Side-chain recognition between a nanobody and an EthD domain-containing protein

The target, an EthD domain-containing protein from Periconia, had the sequence MSTSTAKPAVIITCLYPRVPEFSFNTDYYLSTHIPLAKELWGPLGMGRVSVAEVTGSPDYAYKITIEFKDLESWETALEDESTRRLGDDGKNFTNSKPVFIAGNVIG

The starting binder, a nanobody of 119 residues, had the sequence EVQLVESGGGLVQPGGSLRLSCAASGFLDDVYRLSWVRQAPGKGLEWVSYITALRGRTNYADSVKGRFTISRDNSKNTLYLQMNSLRAEDTASYYCAREDGLTGEIDVWGQGTLVTVSS

Folding the sequences together gives this model.
Amino acid sequence: MSTSTAKPAVIITCLYPRVPEFSFNTDYYLSTHIPLAKELWGPLGMGRVSVAEVTGSPDYAYKITIEFKDLESWETALEDESTRRLGDDGKNFTNSKPVFIAGNVIG
Amino acid sequence: EVQLVESGGGLVQPGGSLRLSCAASGFLDDVYRLSWVRQAPGKGLEWVSYITALRGRTNYADSVKGRFTISRDNSKNTLYLQMNSLRAEDTASYYCAREDGLTGEIDVWGQGTLVTVSS
Repeated sequence: MSTSTAKPAVIITCLYPRVPEFSFNTDYYLSTHIPLAKELWGPLGMGRVSVAEVTGSPDYAYKITIEFKDLESWETALEDESTRRLGDDGKNFTNSKPVFIAGNVIG
Repeated sequence: EVQLVESGGGLVQPGGSLRLSCAASGFLDDVYRLSWVRQAPGKGLEWVSYITALRGRTNYADSVKGRFTISRDNSKNTLYLQMNSLRAEDTASYYCAREDGLTGEIDVWGQGTLVTVSS
């Protein structure tokens, strides 16, 4: 009997800082950008993605949690040529440059 | 706020060696590359080398391969450029730069450090 689902070895946190004249098109992000990310990074080891609007921080507006198979998969995704499309797509929904923080899962 | 501060430039003879440092302050995330870019007097910018934040993958311009080595001290958030077998054509202001790995744009520049290679 097995109930195992492959656990991610890595969790990526993506944060969008609040910047002067901050703008963020949530409809575009959820309907176009996130599906593009799943299309491009899914085959490279991306799993579950959760998008949250930040409630209490003056510094950040949006927080995205991205599961990846392992750190090597995350690095491969960052270096993949198709990732340029995700980076360039940012101008279509926001004037904020995201911050990415990877962490190994330890619990 | 990310700031980059270079040091280690100076006057050196041809064939000599010099090590440049770039101290980064502020938060640096996984998606950037740290790069060295140089500008010789009266010339445009020339990319020299980069190192990736995540696993330290390096790359070099052909003009410096085998002579220059880029490295990073992960614990100190400091980038280095070891320059050996220096030539007069290496005379330039050397800039540390943060390159967005997703878009390829340089979004943070240091102030530069001057390297003069002269007999």

The site comprised a helical face, including Leu71 to Glu79 and Thr83 to Asp88, together with Trp41, loop residues Lys97 and Pro98, and the strand from Val99 to Ala102. Numbering is sequential along each chain and follows no antibody scheme. All structures and binding effects described here were predicted by computation, and none is an experimental finding. Each mutant was made from, and compared with, the best design so far, called the reference. Replacements were always in the binder.

Leu54Trp enlarged a CDR2 residue that lay against the target's Leu71, Trp74 and Glu75. The replacement was a predicted loser for binding. No reliable pose emerged, perhaps because the indole was too bulky for this spot.

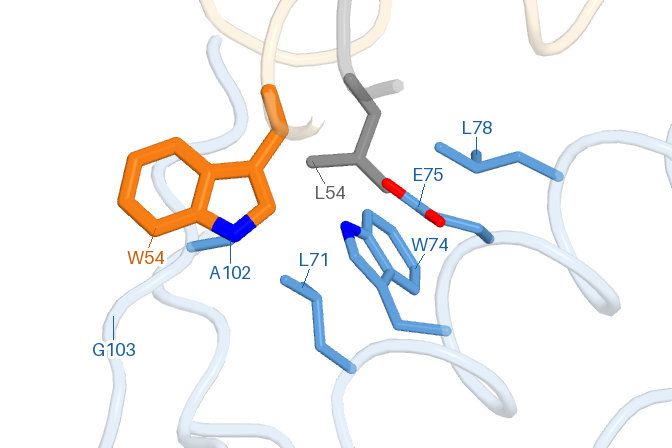
Leu54Trp near target Leu71, Trp74 and Glu75, with the old side chain gray, the new one orange and target residues blue. Only one of the repeated predictions is pictured each time, with dashes for its possible hydrogen bonds; the text follows the consensus of the predictions, so the two can differ.

Asp30Val altered a CDR1 residue hydrogen-bonded to the backbone of the target's Phe100 and Ala102. Predicted affinity improved greatly, and the mutant became the reference. Valine kept the main-chain bond to Phe100, nestled against Trp74, Phe100, Ile101 and Ala102, and bonded through its backbone to Trp74. This nonpolar patch probably favored a hydrocarbon over a carboxylate, which is costly to strip of water.

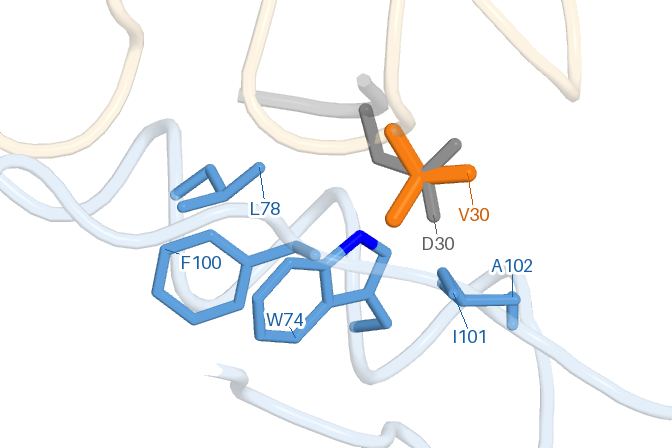
Asp30Val among target Trp74, Phe100, Ile101 and Ala102.

Ala53Tyr/Leu102Lys changed an alanine grazing the target's Glu75 and a CDR3 leucine resting on its Trp41 and Phe100. In the modelled complex, the pair was strongly affinity-reducing. No dependable pose was found; either the added bulk or a charge among aromatic rings could have been responsible.

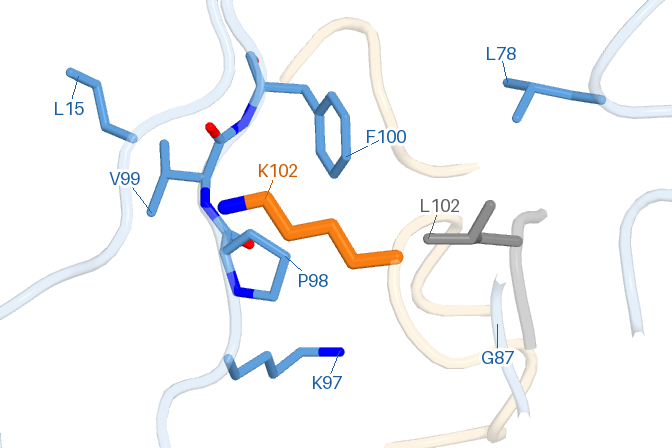
Leu102Lys, laid onto the earlier pose, near target Leu78 and Phe100.

Arg57Gly/Glu99Asp removed a CDR2 arginine salt-bridged to the target's Glu72 and Glu79, and shortened a glutamate with no steady partner. The mutant lost out in predicted binding. Gly57 merely brushed Glu75, Asp99 found no partner, and the binder's Tyr50 let go of Glu79. The missing salt bridges were the likelier cause.

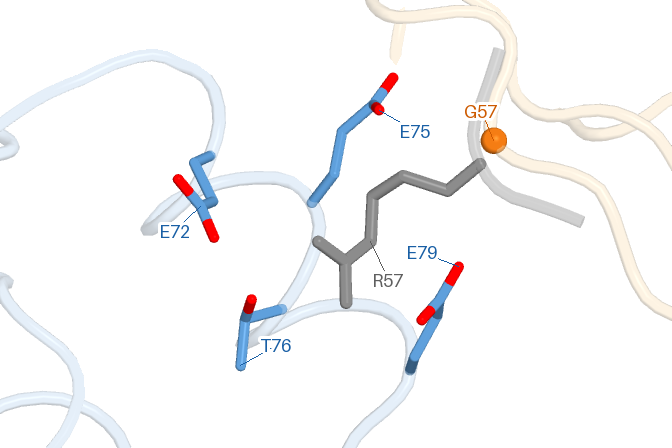
Arg57Gly opposite target Glu72, Glu75 and Glu79.

Gly101Phe added a ring in CDR3, where glycine scarcely reached the target's Leu78 and Thr83. Predicted affinity weakened sharply. The ring met Leu78, Thr83 and Phe100, but the binder's Val30 lost its hold on Trp74 and its packing on Phe100. In this setting, new contacts apparently came at the expense of better ones.

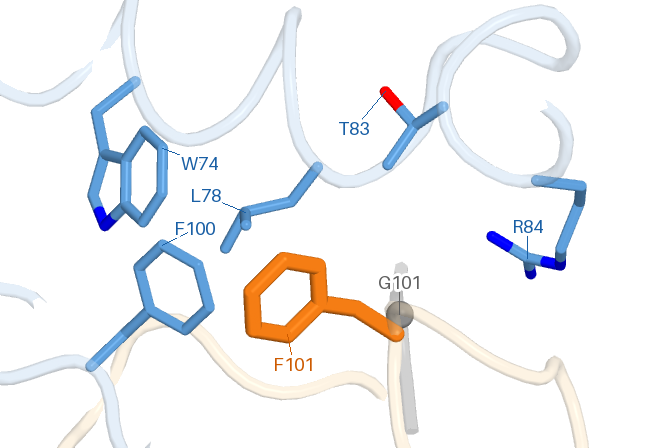
Gly101Phe beside target Leu78, Thr83 and Phe100.

Val31Ser/Arg55Leu/Gly101Met changed that glycine again, along with a valine on the target's Phe100 and an arginine that touched Leu71 and Glu75 and paired with Glu72. The combination was computed to enhance affinity and became the reference. Ser31 stayed on Phe100, Leu55 covered Leu71, Glu72 and Glu75, and Met101 lay on Leu78 and Glu79. Flexible methionine may have filled space without dislodging Val30, though no single replacement could be credited.

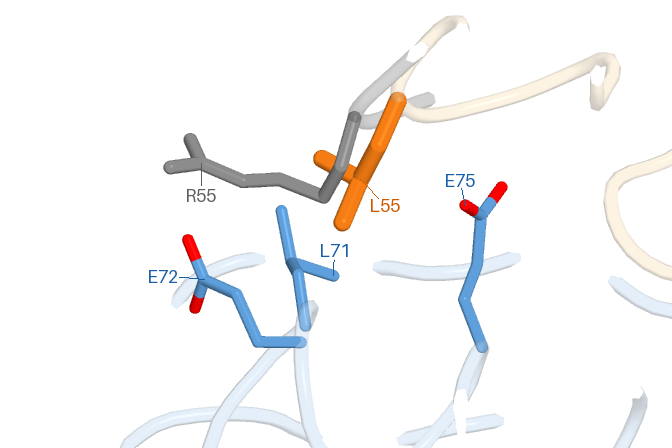
Arg55Leu against target Leu71, Glu72 and Glu75.

Arg57Gln neutralized a residue that now formed salt bridges with the target's Glu75 and Glu79 and hydrogen bonds with Thr76 and the Glu72 backbone. It was a predicted setback for binding. Glutamine made only a hydrogen bond to Glu75, suggesting that this acidic face rewarded arginine's charge and reach.

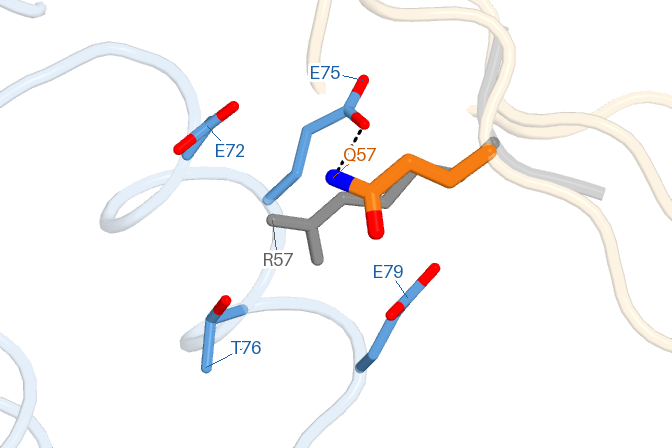
Arg57Gln facing target Glu72, Glu75, Thr76 and Glu79.

Asp29Asn/Met101Phe/Thr103Ser altered residues touching, respectively, the target's Phe100, its Leu78 and Glu79, and its Gly87. Predicted affinity stayed about the same, and the reference was retained. Asn29 bonded to the Pro98 and Phe100 backbones, and Phe101 kept methionine's partners, while Ser103 left Gly87 and the binder's Arg57 lost its bridge to Glu75. Gains and losses seemingly cancelled, and phenylalanine at 101 was tolerable in this company.

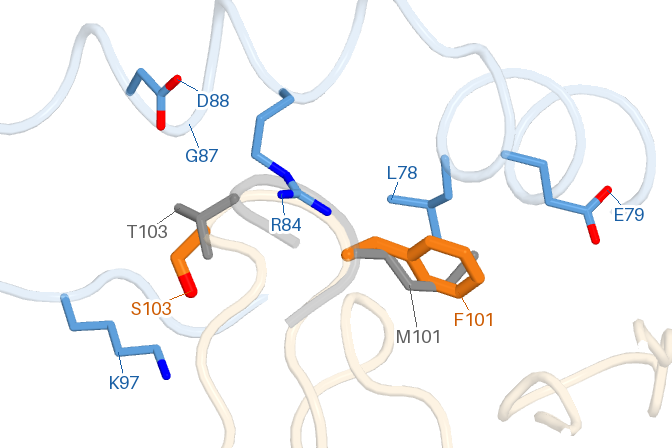
Met101Phe/Thr103Ser near target Leu78, Glu79, Arg84 and Gly87.

Leu55Phe/Gly56Tyr/Gly104Gln enlarged the leucine covering the target's Leu71, Glu72 and Glu75, and glycines at the fringes of Glu75 and Arg84. The modelled effect was affinity-reducing. Phe55 kept the same partners and the other new side chains made only glancing contact. The cost may have arisen elsewhere, as the binder's Val30 lost its bond to Trp74 and Leu54 slipped off Leu71.

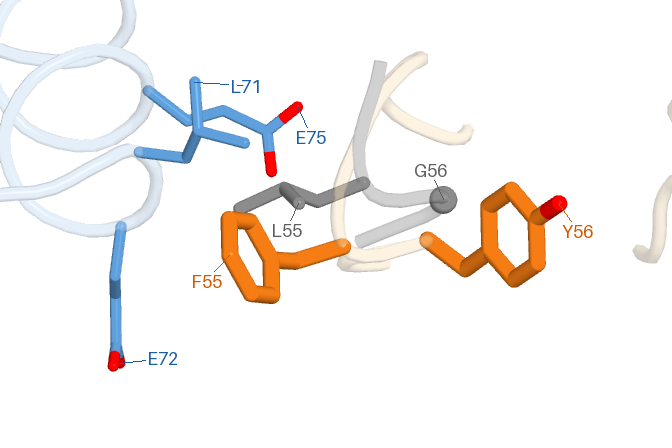
Leu55Phe/Gly56Tyr near target Leu71, Glu72 and Glu75.

Arg33Leu/Leu55Phe/Leu102Lys repeated the replacement at 55, removed a positive charge near the target's Arg84, and changed the leucine lying on Trp41, Leu78, Thr83 and Phe100. This mutant was a heavy loser in predicted binding. Leu33 had no steady partner, Lys102 gave up Trp41 and Leu78, and Val30 came away from Trp74. Any relief of charge repulsion was probably outweighed by lost nonpolar packing.

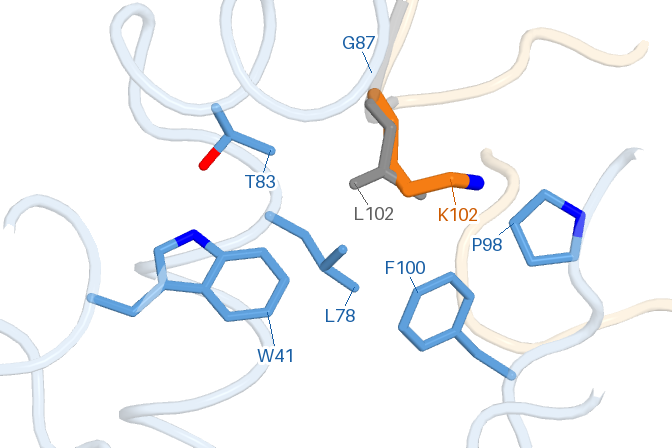
Leu102Lys among target Trp41, Leu78, Thr83 and Phe100.

Leu28Ile/Ala53Ile changed a CDR1 residue without steady target contact and the CDR2 alanine at the edge of the target's Glu75. Predicted affinity improved, making this the reference. The contacts were essentially unchanged and did not explain the gain, although beta-branched residues might have steadied the loops.

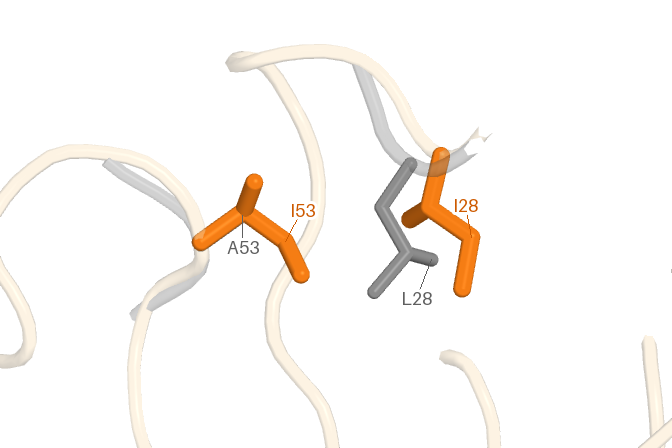
Leu28Ile/Ala53Ile, with no target residue close enough to be drawn.

Tyr50Arg/Met101Ile/Leu102His replaced a tyrosine hydrogen-bonded to the target's Glu79, the methionine on Leu78 and Glu79, and the leucine on Trp41, Leu78 and Phe100. Together they markedly reduced computed affinity. Arg50 found no lasting partner, Ile101 kept its contacts, and His102 touched only Thr83, while Val30 lost its bond to Trp74. Leaving the aromatic patch at 102 plausibly contributed.

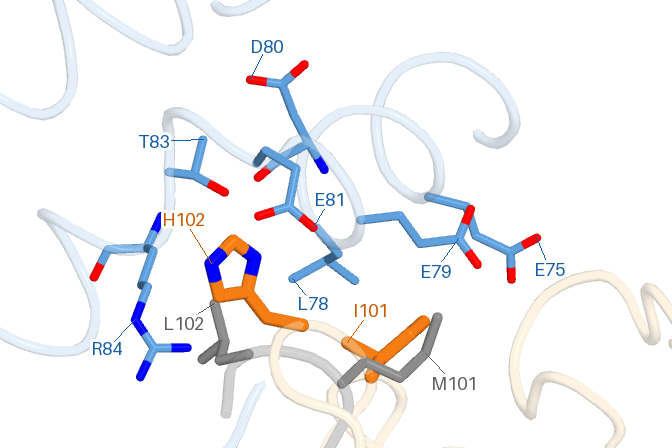
Met101Ile/Leu102His near target Leu78, Glu79 and Thr83, with the old binder laid onto the new pose.

Tyr32Pro removed a CDR1 ring that leaned on the target's Lys97. It was predicted to be a severe loss for binding. Proline made no steady contact, and the binder's Val30 lost its bond to Trp74 while Leu102 left Leu78. Proline restricts the backbone and lacks an amide hydrogen, so it may also have distorted the loop.

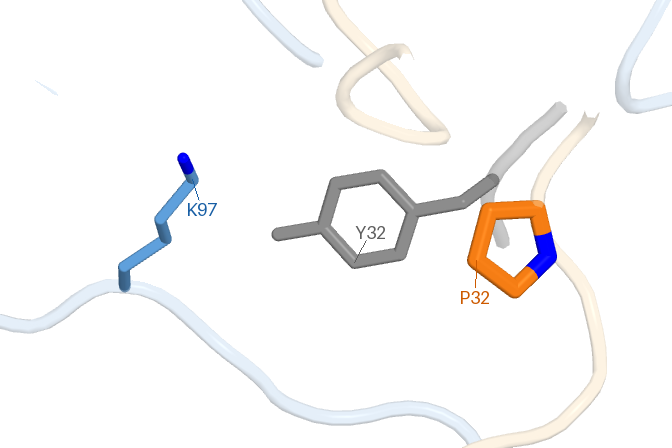
Tyr32Pro beside target Lys97.

Thr52Trp/Leu54Arg changed two CDR2 residues that both packed against and bonded to the target's Glu75, the leucine also touching Leu71. Predicted affinity was left much as it was, and the reference stood. Trp52 spread across Glu75, Leu78 and Glu79, bonding to the last, whereas Arg54 kept only Leu71 and formed no salt bridge. The broader contact perhaps offset bonds lost along CDR2.

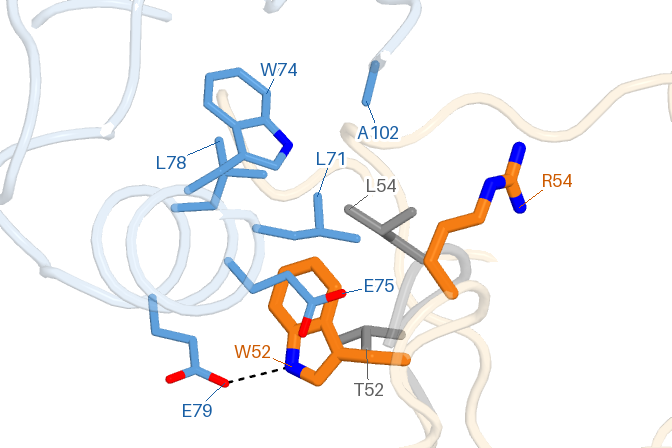
Thr52Trp/Leu54Arg near target Leu71, Glu75, Leu78 and Glu79.

Ser31Val/Ile53Thr/Met101Asp altered the serine on the target's Phe100, the isoleucine skirting Glu75, and the methionine on Leu78 and Glu79. In the model, the mutant was strongly affinity-reducing. Val31 lost contact, Thr53 remained peripheral, Asp101 hardly engaged, and Val30 parted from Trp74. A carboxylate probably suited neither the nonpolar Leu78 nor the acidic Glu79.

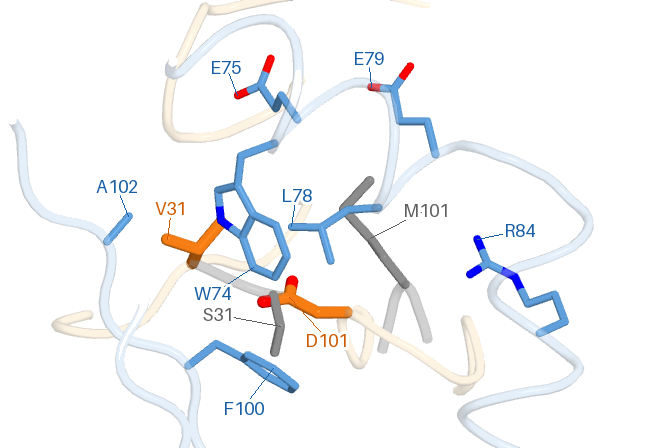
Ser31Val/Met101Asp near target Leu78, Glu79 and Phe100.

Met101Phe/Leu102Phe put rings in place of the CDR3 residues covering the target's Trp41, Leu78, Glu79 and Phe100. The pair came out behind in predicted binding. Both kept their partners, and Phe102 added Thr83, Leu86 and Gly87, but the binder's Tyr32 left Lys97 and Thr103 left Gly87. Adjacent rings may have crowded their neighbors away.

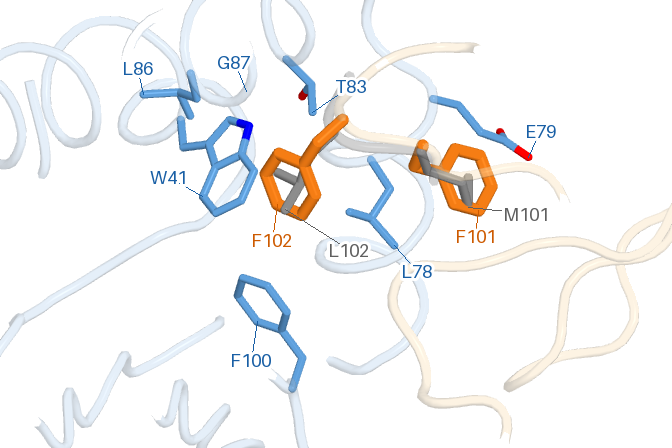
Met101Phe/Leu102Phe against target Trp41, Leu78, Glu79 and Phe100.

Thr52Tyr/Arg57Tyr/Gly104Asp replaced the threonine bonded to the target's Glu75, the arginine bridging Glu75 and Glu79, and the glycine near Arg84. Predicted affinity fell steeply. No trustworthy pose remained to interpret, though the decline agreed with earlier removals of Arg57.

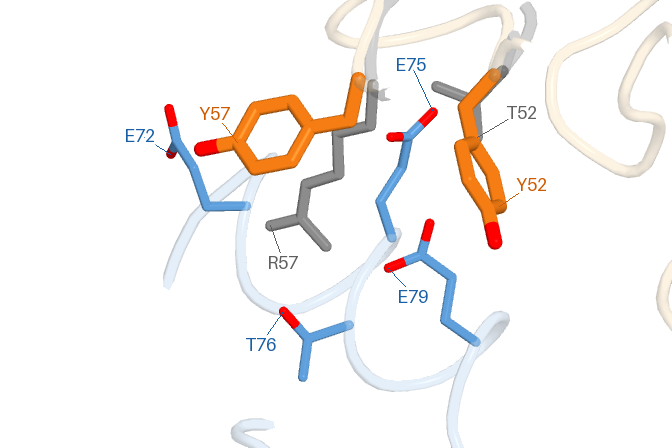
Thr52Tyr/Arg57Tyr, laid onto the earlier pose, opposite target Glu72, Glu75 and Glu79.

Val30Ile/Thr52Tyr/Met101His changed the valine seated between the target's Trp74 and strand, the threonine on Glu75, and the methionine on Leu78 and Glu79. The computed effect was a large reduction in affinity. Ile30 kept its packing but not the bond to Trp74, Tyr52 bonded to Glu79, and His101 bonded to the Leu78 backbone, while the binder's Leu54 left Glu75. Larger side chains may have shifted the fit, but their shares could not be separated.

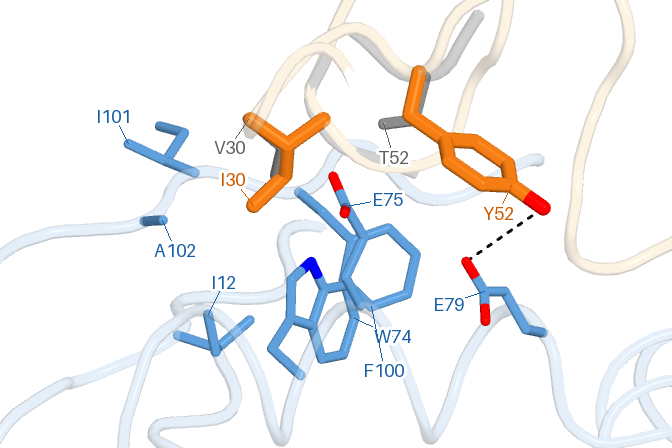
Val30Ile/Thr52Tyr near target Trp74, Glu75, Glu79 and Phe100.

The best design overall carried Leu28Ile/Asp30Val/Val31Ser/Ala53Ile/Arg55Leu/Gly101Met. It had a confidently modelled interface and far better predicted binding than the start. Its sequence was EVQLVESGGGLVQPGGSLRLSCAASGFIDVSYRLSWVRQAPGKGLEWVSYITILLGRTNYADSVKGRFTISRDNSKNTLYLQMNSLRAEDTASYYCAREDMLTGEIDVWGQGTLVTVSS

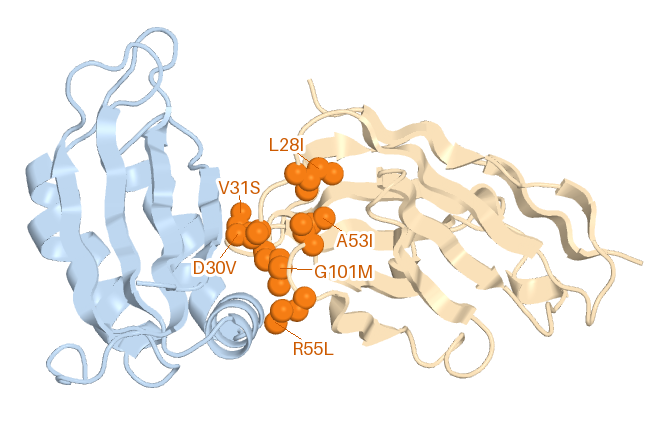
The final complex, with the target pale blue, the binder pale orange and side chains differing from the start as orange spheres.

The predictions favored, above all, a compact nonpolar residue at binder position 30, where valine met the target's Trp74 and strand; every mutant seen to lose its backbone bond to Trp74 fared worse. They also favored arginine at 57 for the acidic helix and tyrosine at 32 against Lys97, which the binder's Asp100 and Asp107 also engaged, though those two were untested. Less directly, they supported leucines at 54 and 55 over Leu71, methionine at 101 along Leu78, and leucine at 102 against Trp41 and Phe100. They disfavored aspartate at 30, proline at 32 and tryptophan at 54, as well as combinations placing polar or charged residues at 101 or 102. Added aromatic bulk often made new contacts but never improved predicted binding.